# Side-chain requirements for a minibinder against the Lamin-B1 tail domain

The starting design is a minibinder of 67 residues arranged in four helices, and it has no dependable predicted position on its target, the lamin tail domain (LTD) of human Lamin-B1.

Target sequence: VSISHSASATGNVCIEEIDVDGKFIRLKNTSEQDQPMGGWEMIRKIGDTSVSYKYTSRYVLKAGQTVTIWAANAGVTASPPTDLIWKNQNSWGTGEDVKVILKNSQGEEVAQRSTVF

Starting binder sequence: NSAEEEADARDPAFRQKAEAYSDMAKRMSTAELRAKWNKHRGDKDPLVVMYRREIEKVLERRRRAAQ

Backbone model:
Amino acid sequence: VSISHSASATGNVCIEEIDVDGKFIRLKNTSEQDQPMGGWEMIRKIGDTSVSYKYTSRYVLKAGQTVTIWAANAGVTASPPTDLIWKNQNSWGTGEDVKVILKNSQGEEVAQRSTVF
Amino acid sequence: NSAEEEADARDPAFRQKAEAYSDMAKRMSTAELRAKWNKHRGDKDPLVVMYRREIEKVLERRRRAAQ
């Protein structure tokens, strides 16, 4: 099975990985500056279905750090602030084309990543 | 701190996170919960403070059930 990826980012935060087993989505702050992410939204799209994950109002992704957003019941013990949990999804998607979009607090798309089978 | 806590309580995203960590904590062993609570001792990050509180709730419930 061949899998391809496409990714882009316009600011400090990129979508570094979409786990092929659907367990997590990982973001990275690729800059030397802390990035406040209050009001930011991460949207996962599969076909016509969209679900969203919203960052808490005072969340900050520190310079050079990653954050992993785990599906519910991924079998890991997640500790904040580096490991967050999306309660409403048991999987981020497996074996399907997945697109993830990151929007800042003003609703502007600042990063995206796609996995195509 | 109190004003920040009230702001967090009004944030629907923060409430969802609290629920997620509560659900996870209920599946963790008592030893694991104590270890995580202690590891994060003193961290003032709002999510970490919330996580420690959710751990405390589970540990208290287990303590009462053992009486």

All structures here are predicted, and every outcome rests on a computed interface score that no experiment has confirmed. Each trial makes substitutions in the running best, initially the starting design, and is compared with it.

## Surfaces of the four helices

Trial 1 makes E4Q+E19Y+D23W, replacing an acid in helix 1 with an amide and two in helix 2 with aromatic rings. None of the original residues has an assignable partner. The variant is inferior by the score. Its placement remains uncertain, so no contact explains the decline.

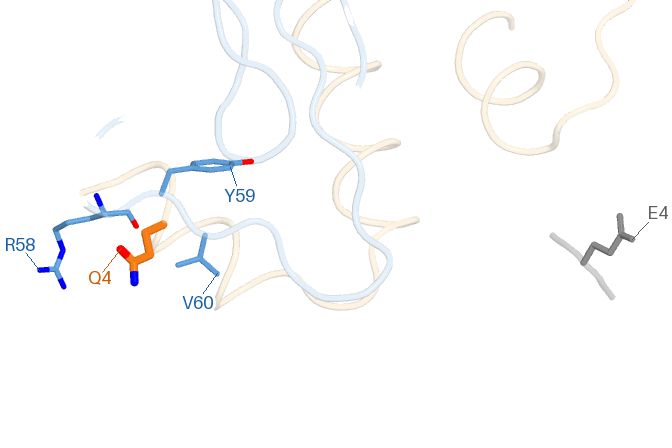
E4Q near target Arg58, Tyr59 and Val60, with the old binder overlaid on the new pose and, as in all close-ups, the old side chain gray, the new one orange and target residues blue. Dashes in these pictures mark polar contacts in a single prediction; the discussion ignores those that don't recur across predictions.

In trial 2, E4Q+D11N+L47I neutralizes acids in helix 1 and the following loop and moves a side-chain branch in helix 4, all at positions without defined contacts. This combination is also inferior by the score and finds no reliable site.

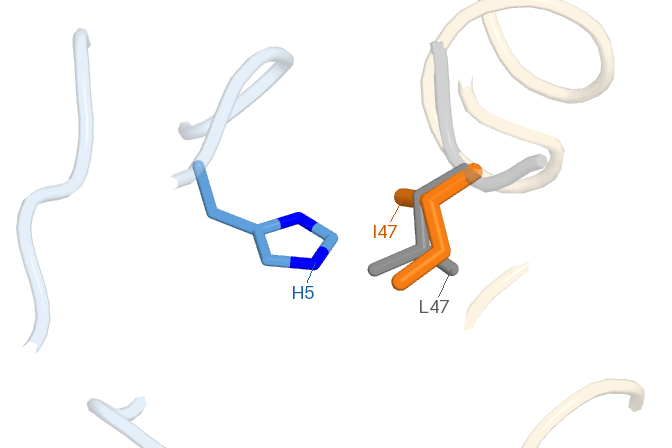
L47I near target His5, with the old binder overlaid on the new pose.

Trial 3, Q16R+H40K, puts long basic side chains in helices 2 and 3, where the partners of binder Gln16 and His40 are undetermined. By the score, the result is inferior. The added positive charge does not settle the binder on the target.

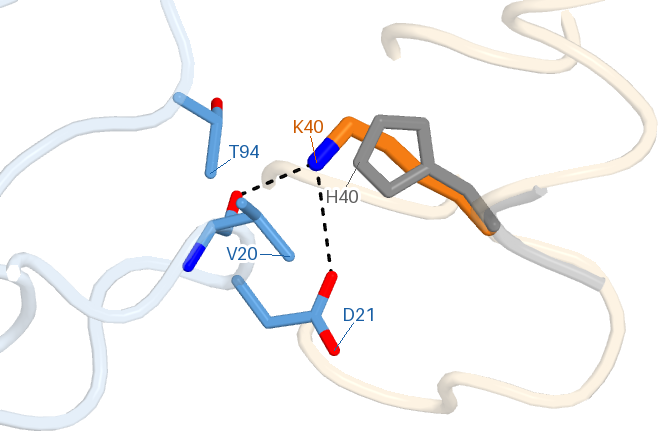
H40K near target Val20, Asp21 and Thr94, with the old binder overlaid on the new pose.

Trial 4 applies E19Y+Y21M+L47Y to the same unplaced design, removing one tyrosine from helix 2 and adding others in helices 2 and 4. It proves inferior by the score, and the model is too uncertain to show why.

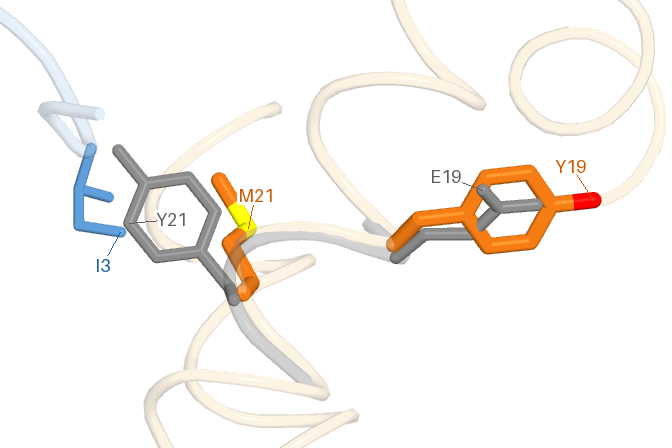
Y21M and E19Y near target Ile3, with the old binder overlaid on the new pose.

## Helix 2 and the middle of helix 3

Trial 5, A13Y+E19Y+R27N, adds two rings to helix 2 and shortens an arginine at its end, again with no known contacts to lose. The design is inferior by the score and still lacks a credible orientation. E19Y recurs in these setbacks but is never tested alone.

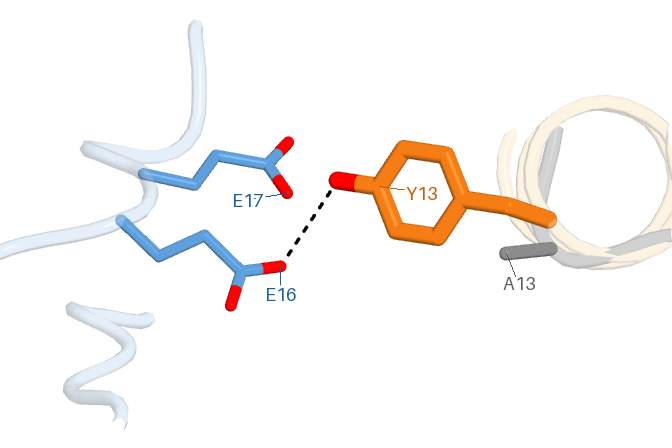
A13Y near target Glu16 and Glu17, with the old binder overlaid on the new pose.

Trial 6 makes R27N+K36H, replacing basic residues of helices 2 and 3 that have no established partners. The variant is superior by the score and becomes the running best. A defined complex now emerges, in which binder His36 rests against target Thr77 and hydrogen-bonds to target Ser79, while binder Asn27 makes no consistent contact. A compact imidazole plausibly suits this hydroxyl-bearing loop better than a flexible lysine, although the two substitutions are not separated.

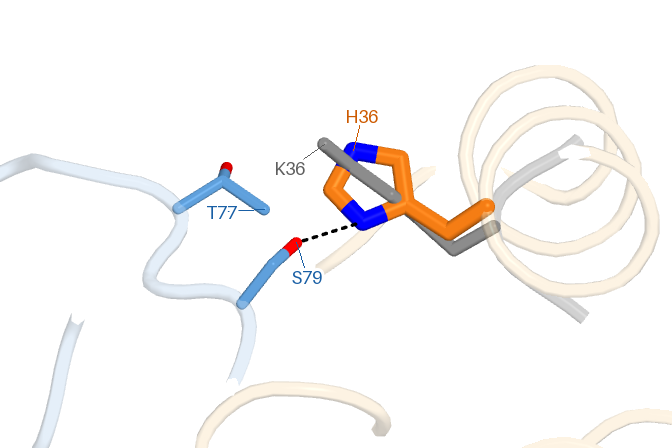
K36H beside target Thr77 and Ser79.

In trial 7, Q16R+H36R replaces binder Gln16, which grazes target Lys87, and the histidine at target Thr77 and Ser79. The outcome is far inferior by the score, and the defined placement disappears. Arginine may be too long for the loop, as lysine may have been, and binder Arg16 could also repel target Lys87.

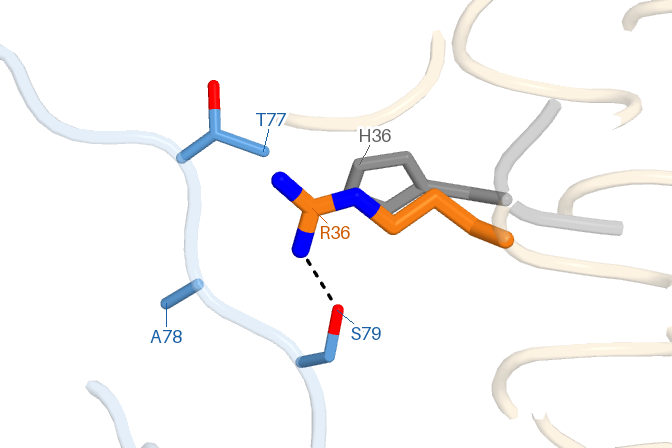
H36R beside target Thr77, Ala78 and Ser79.

Trial 8 tests Y21L+E32L. Binder Tyr21 lies against target Ala78, Pro80 and Ile85 and hydrogen-bonds to the backbone of target Asp83, whereas binder Glu32 has no lasting contact. By the score the variant is inferior by a wide margin, and it can no longer be placed reliably. Loss of the tyrosine is the likelier cause, since leucine has neither its broad ring nor its hydroxyl, but E32L may contribute.

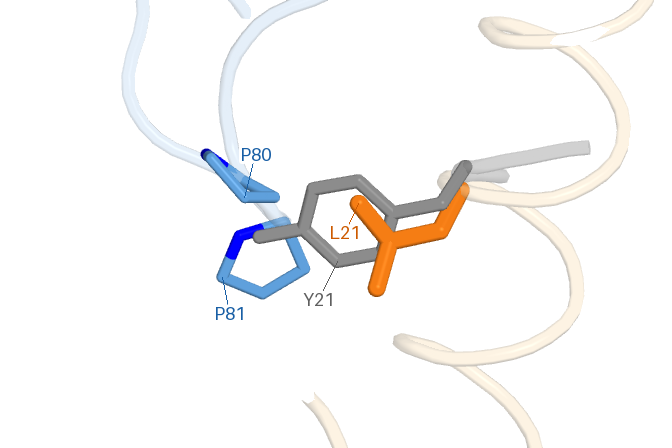
Y21L near target Pro80 and Pro81, with the old binder overlaid on the new pose.

## The helix 1 flank and the Thr77–Pro81 target loop

Trial 9, E4D+D45E, shortens one acid and lengthens another. Binder Glu4 leans on target Arg58 and forms a salt bridge with it, and binder Asp45, in a loop, touches target Pro81. The score is essentially unchanged, and neither substitution is kept. Binder Asp4 still touches target Arg58 but loses the salt bridge, while binder Glu45 pairs with target Lys62. Binder Ala13 and Ala20 gain contact with target Lys54 and Lys87, respectively, and binder His36 loses its hydrogen bond. These gains and losses may roughly cancel.

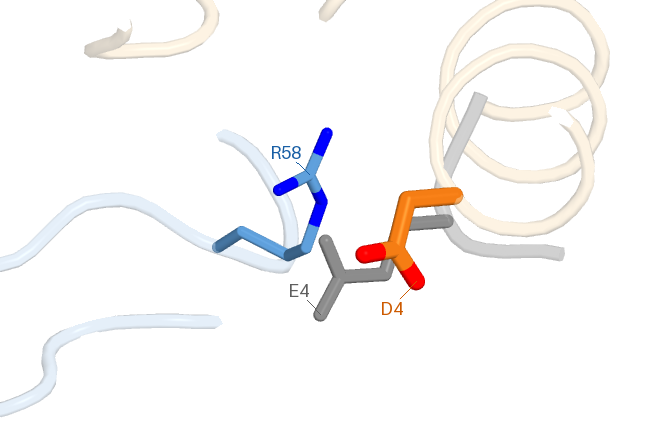
E4D beside target Arg58.

In trial 10, A9R+T30D+H36E changes binder Ala9 and Thr30, neither in regular contact, together with the histidine at target Thr77 and Ser79. The design is inferior by the score, and its position becomes uncertain. Lysine, arginine and glutamate at binder position 36 all accompany unresolved complexes, which suggests that long, charged side chains of either sign fit poorly there.

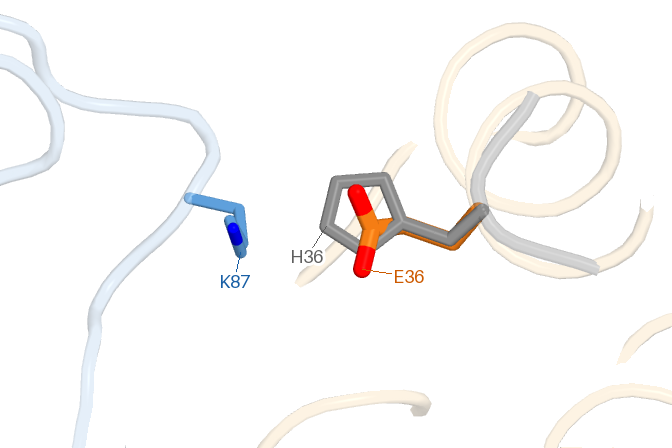
H36E near target Lys87, with the old binder overlaid on the new pose.

Trial 11 makes A9E+M24Q+H40Y. Binder Ala9 has no stable partner, Met24 sits against target Thr77, Ala78 and Ile85, and binder His40 only brushes target Ser79 and Pro80. The result is superior by the score, and all three substitutions enter the running best.

Binder Tyr40 now presses against target Ser79 and hydrogen-bonds to it. Binder Gln24 retains the methionine's contacts and adds a hydrogen bond to the backbone of target Ala78. Binder Glu9 finds no steady partner, and His36 gives up its packing against target Thr77. Better hydrogen bonding to the loop is a plausible explanation, though no single substitution can be credited.

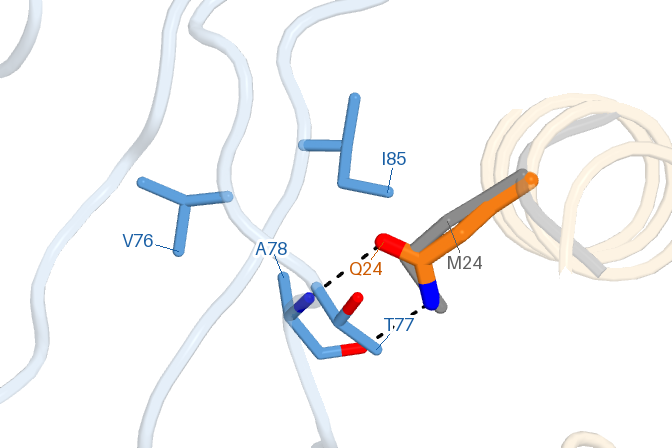
M24Q beside target Val76, Thr77, Ala78 and Ile85.

## Helix 2 against the target strands

Trial 12, K17Q+Q24M+N27R, changes binder Lys17 and restores two starting residues. The lysine lies against target Tyr53 and hydrogen-bonds to the backbone of target Lys54. Binder Gln24 holds the contacts just described, and Asn27 has none that persist. Far superior by the score, this variant becomes the running best.

Binder Gln17 keeps the packing against target Tyr53 and hydrogen-bonds both to that residue and to the backbone of target Ile85. Binder Met24 preserves its position's packing without the backbone bond, Arg27 just reaches target Asn73, and binder Tyr21 loses contact with target Ala78. An amide can both donate and accept hydrogen bonds, so glutamine linking two target strands is a likely source of the gain. The reversions may also help, since methionine and arginine both favor helices.

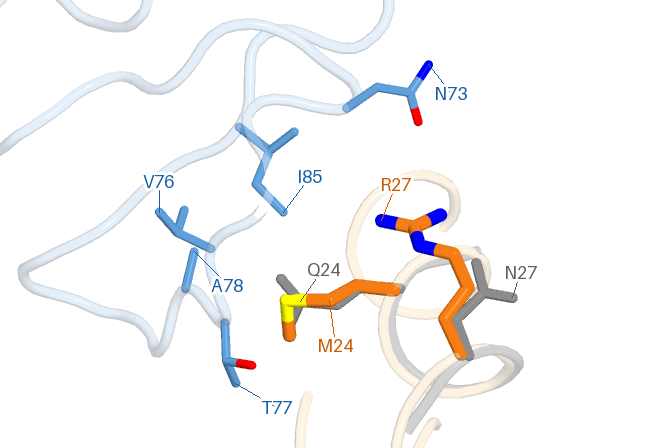
Q24M and N27R beside target Asn73, Val76, Thr77, Ala78 and Ile85.

Trial 13 introduces E4N+E19D+A20D. Binder Glu4 and Glu19 pack against and form salt bridges with target Arg58 and Lys87, respectively, and binder Ala20 touches target Ile85. The score marks the variant as inferior. Binder Asn4 keeps only the packing and Asp19 only the salt bridge, while Asp20 contacts target Ile85 and Lys87. Binder Gln17 shifts its packing from target Tyr53 to Thr56, and binder Val48 gains target Pro81. Glutamate probably supplies a useful combination of reach and charge, and a carboxylate beside a hydrophobic isoleucine may be costly.

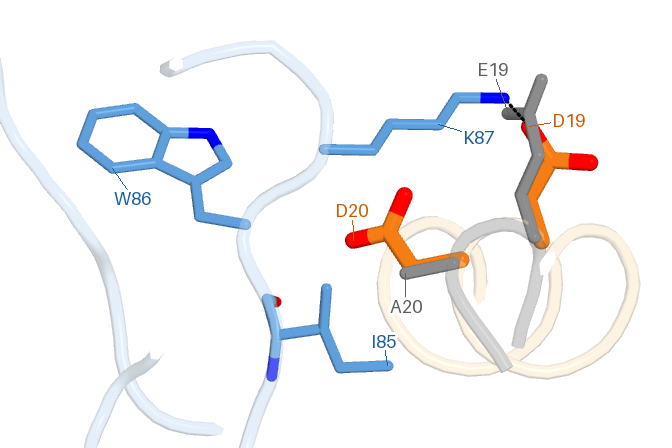
A20D and E19D beside target Ile85, Trp86 and Lys87.

In trial 14, Q17L+M24I+V48L replaces the strand-linking glutamine, the methionine on target Thr77, Ala78 and Ile85, and the valine on target Pro80. This design is inferior by the score. Binder Ile24 and Leu48 keep their predecessors' partners, while Leu17 lies against target Leu84 and Ile85 without hydrogen bonds. Binder Glu19 loses its salt bridge, and Tyr40 leaves target Ser79. New hydrogen bonds from binder Asp8 to target Ser57 and from binder Gln16 to target Asn88 apparently fail to compensate.

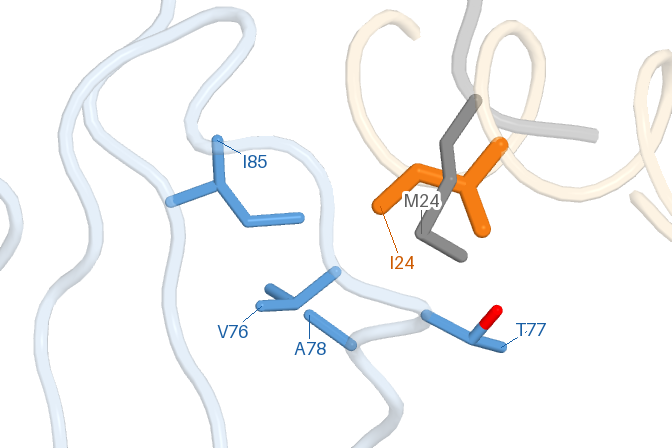
M24I beside target Val76, Thr77, Ala78 and Ile85.

Trial 15, Q17L+H36L+N38Q, removes the same glutamine and the histidine bonded to target Ser79, and lengthens binder Asn38, which has no regular partner. Again the result is inferior by the score. Binder Leu17 touches target Leu84, binder Leu36 only skims target Thr77 and Ser79, and binder Gln38 remains unengaged. Binder Asp11 and Gln16 gain contacts, but Glu4 and Phe14 lose packing and Glu19 loses its salt bridge. Both Leu17 variants suggest that nonpolar contact is a poor replacement for the amide's hydrogen bonds, although neither isolates that change.

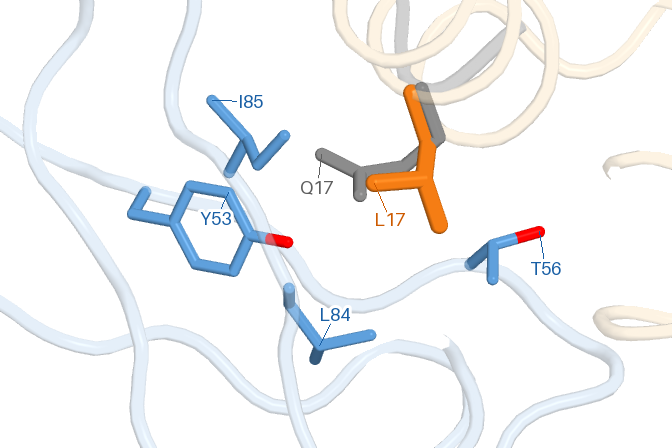
Q17L beside target Tyr53, Thr56, Leu84 and Ile85.

Trial 16 makes A13E+Y21I. Binder Ala13 sits against target Lys54 and Thr56, and binder Tyr21 covers target Pro80 and Ile85 while bonding to the backbone of target Asp83. Compared with the running best, the variant is inferior by the score. Binder Glu13 keeps the alanine's partners, but Ile21 makes only glancing contact with target Ala78, Pro80 and Ile85. Despite some new contacts elsewhere, binder Gln17 and Met24 lose packing against target Tyr53 and Ile85, respectively, and binder Glu19 loses its salt bridge. Like leucine, isoleucine seems unable to fill the tyrosine's place.

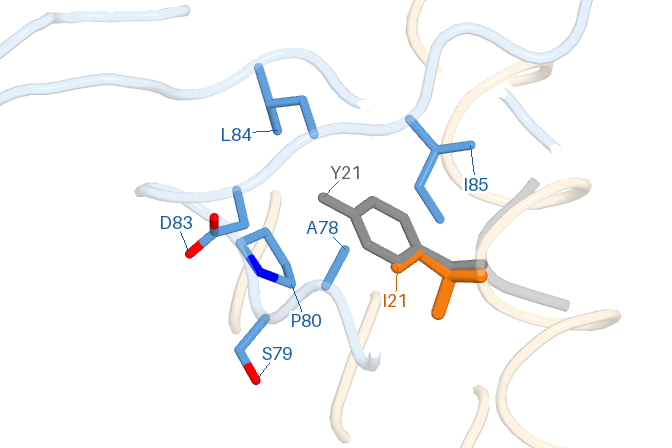
Y21I beside target Ala78, Ser79, Pro80, Asp83, Leu84 and Ile85.

## The interface as a whole

The best design is that of trial 12, which is far superior to the start by the score and has a confidently predicted interface. Its net substitutions are A9E+K17Q+K36H+H40Y.

Final binder sequence: NSAEEEADERDPAFRQQAEAYSDMAKRMSTAELRAHWNKYRGDKDPLVVMYRREIEKVLERRRRAAQ

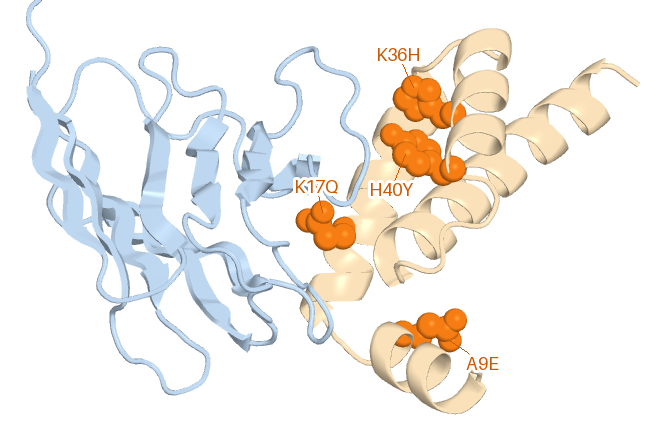
The final complex, with the target pale blue, the binder pale orange and side chains that differ from the start shown as orange spheres.

The predictions favor a binder that lays helix 2 across the target strands bearing Tyr53 and Ile85. On that helix they favor a hydrogen-bonding amide at position 17, a small nonpolar residue at 20, tyrosine's ring and hydroxyl at 21, and a flexible packing side chain such as methionine at 24. Target Ser79 is best matched by polar rings, binder His36 and Tyr40, while binder Leu47, Val48 and Tyr51 cover target Pro80. At the margins, acids of sufficient reach meet basic residues: binder Glu4 and Asp8 pair with target Arg58, and binder Glu19 and Asp23 with target Lys87.

The predictions disfavor aliphatic replacements at binder positions 17 and 21, leucine or long charged side chains at 36, and shortening the marginal glutamates while placing an acid at 20. Because every trial combines substitutions, these preferences are inferences, but together they point to preserving hydrogen bonds to the target's backbone and hydroxyl groups over adding hydrophobic surface.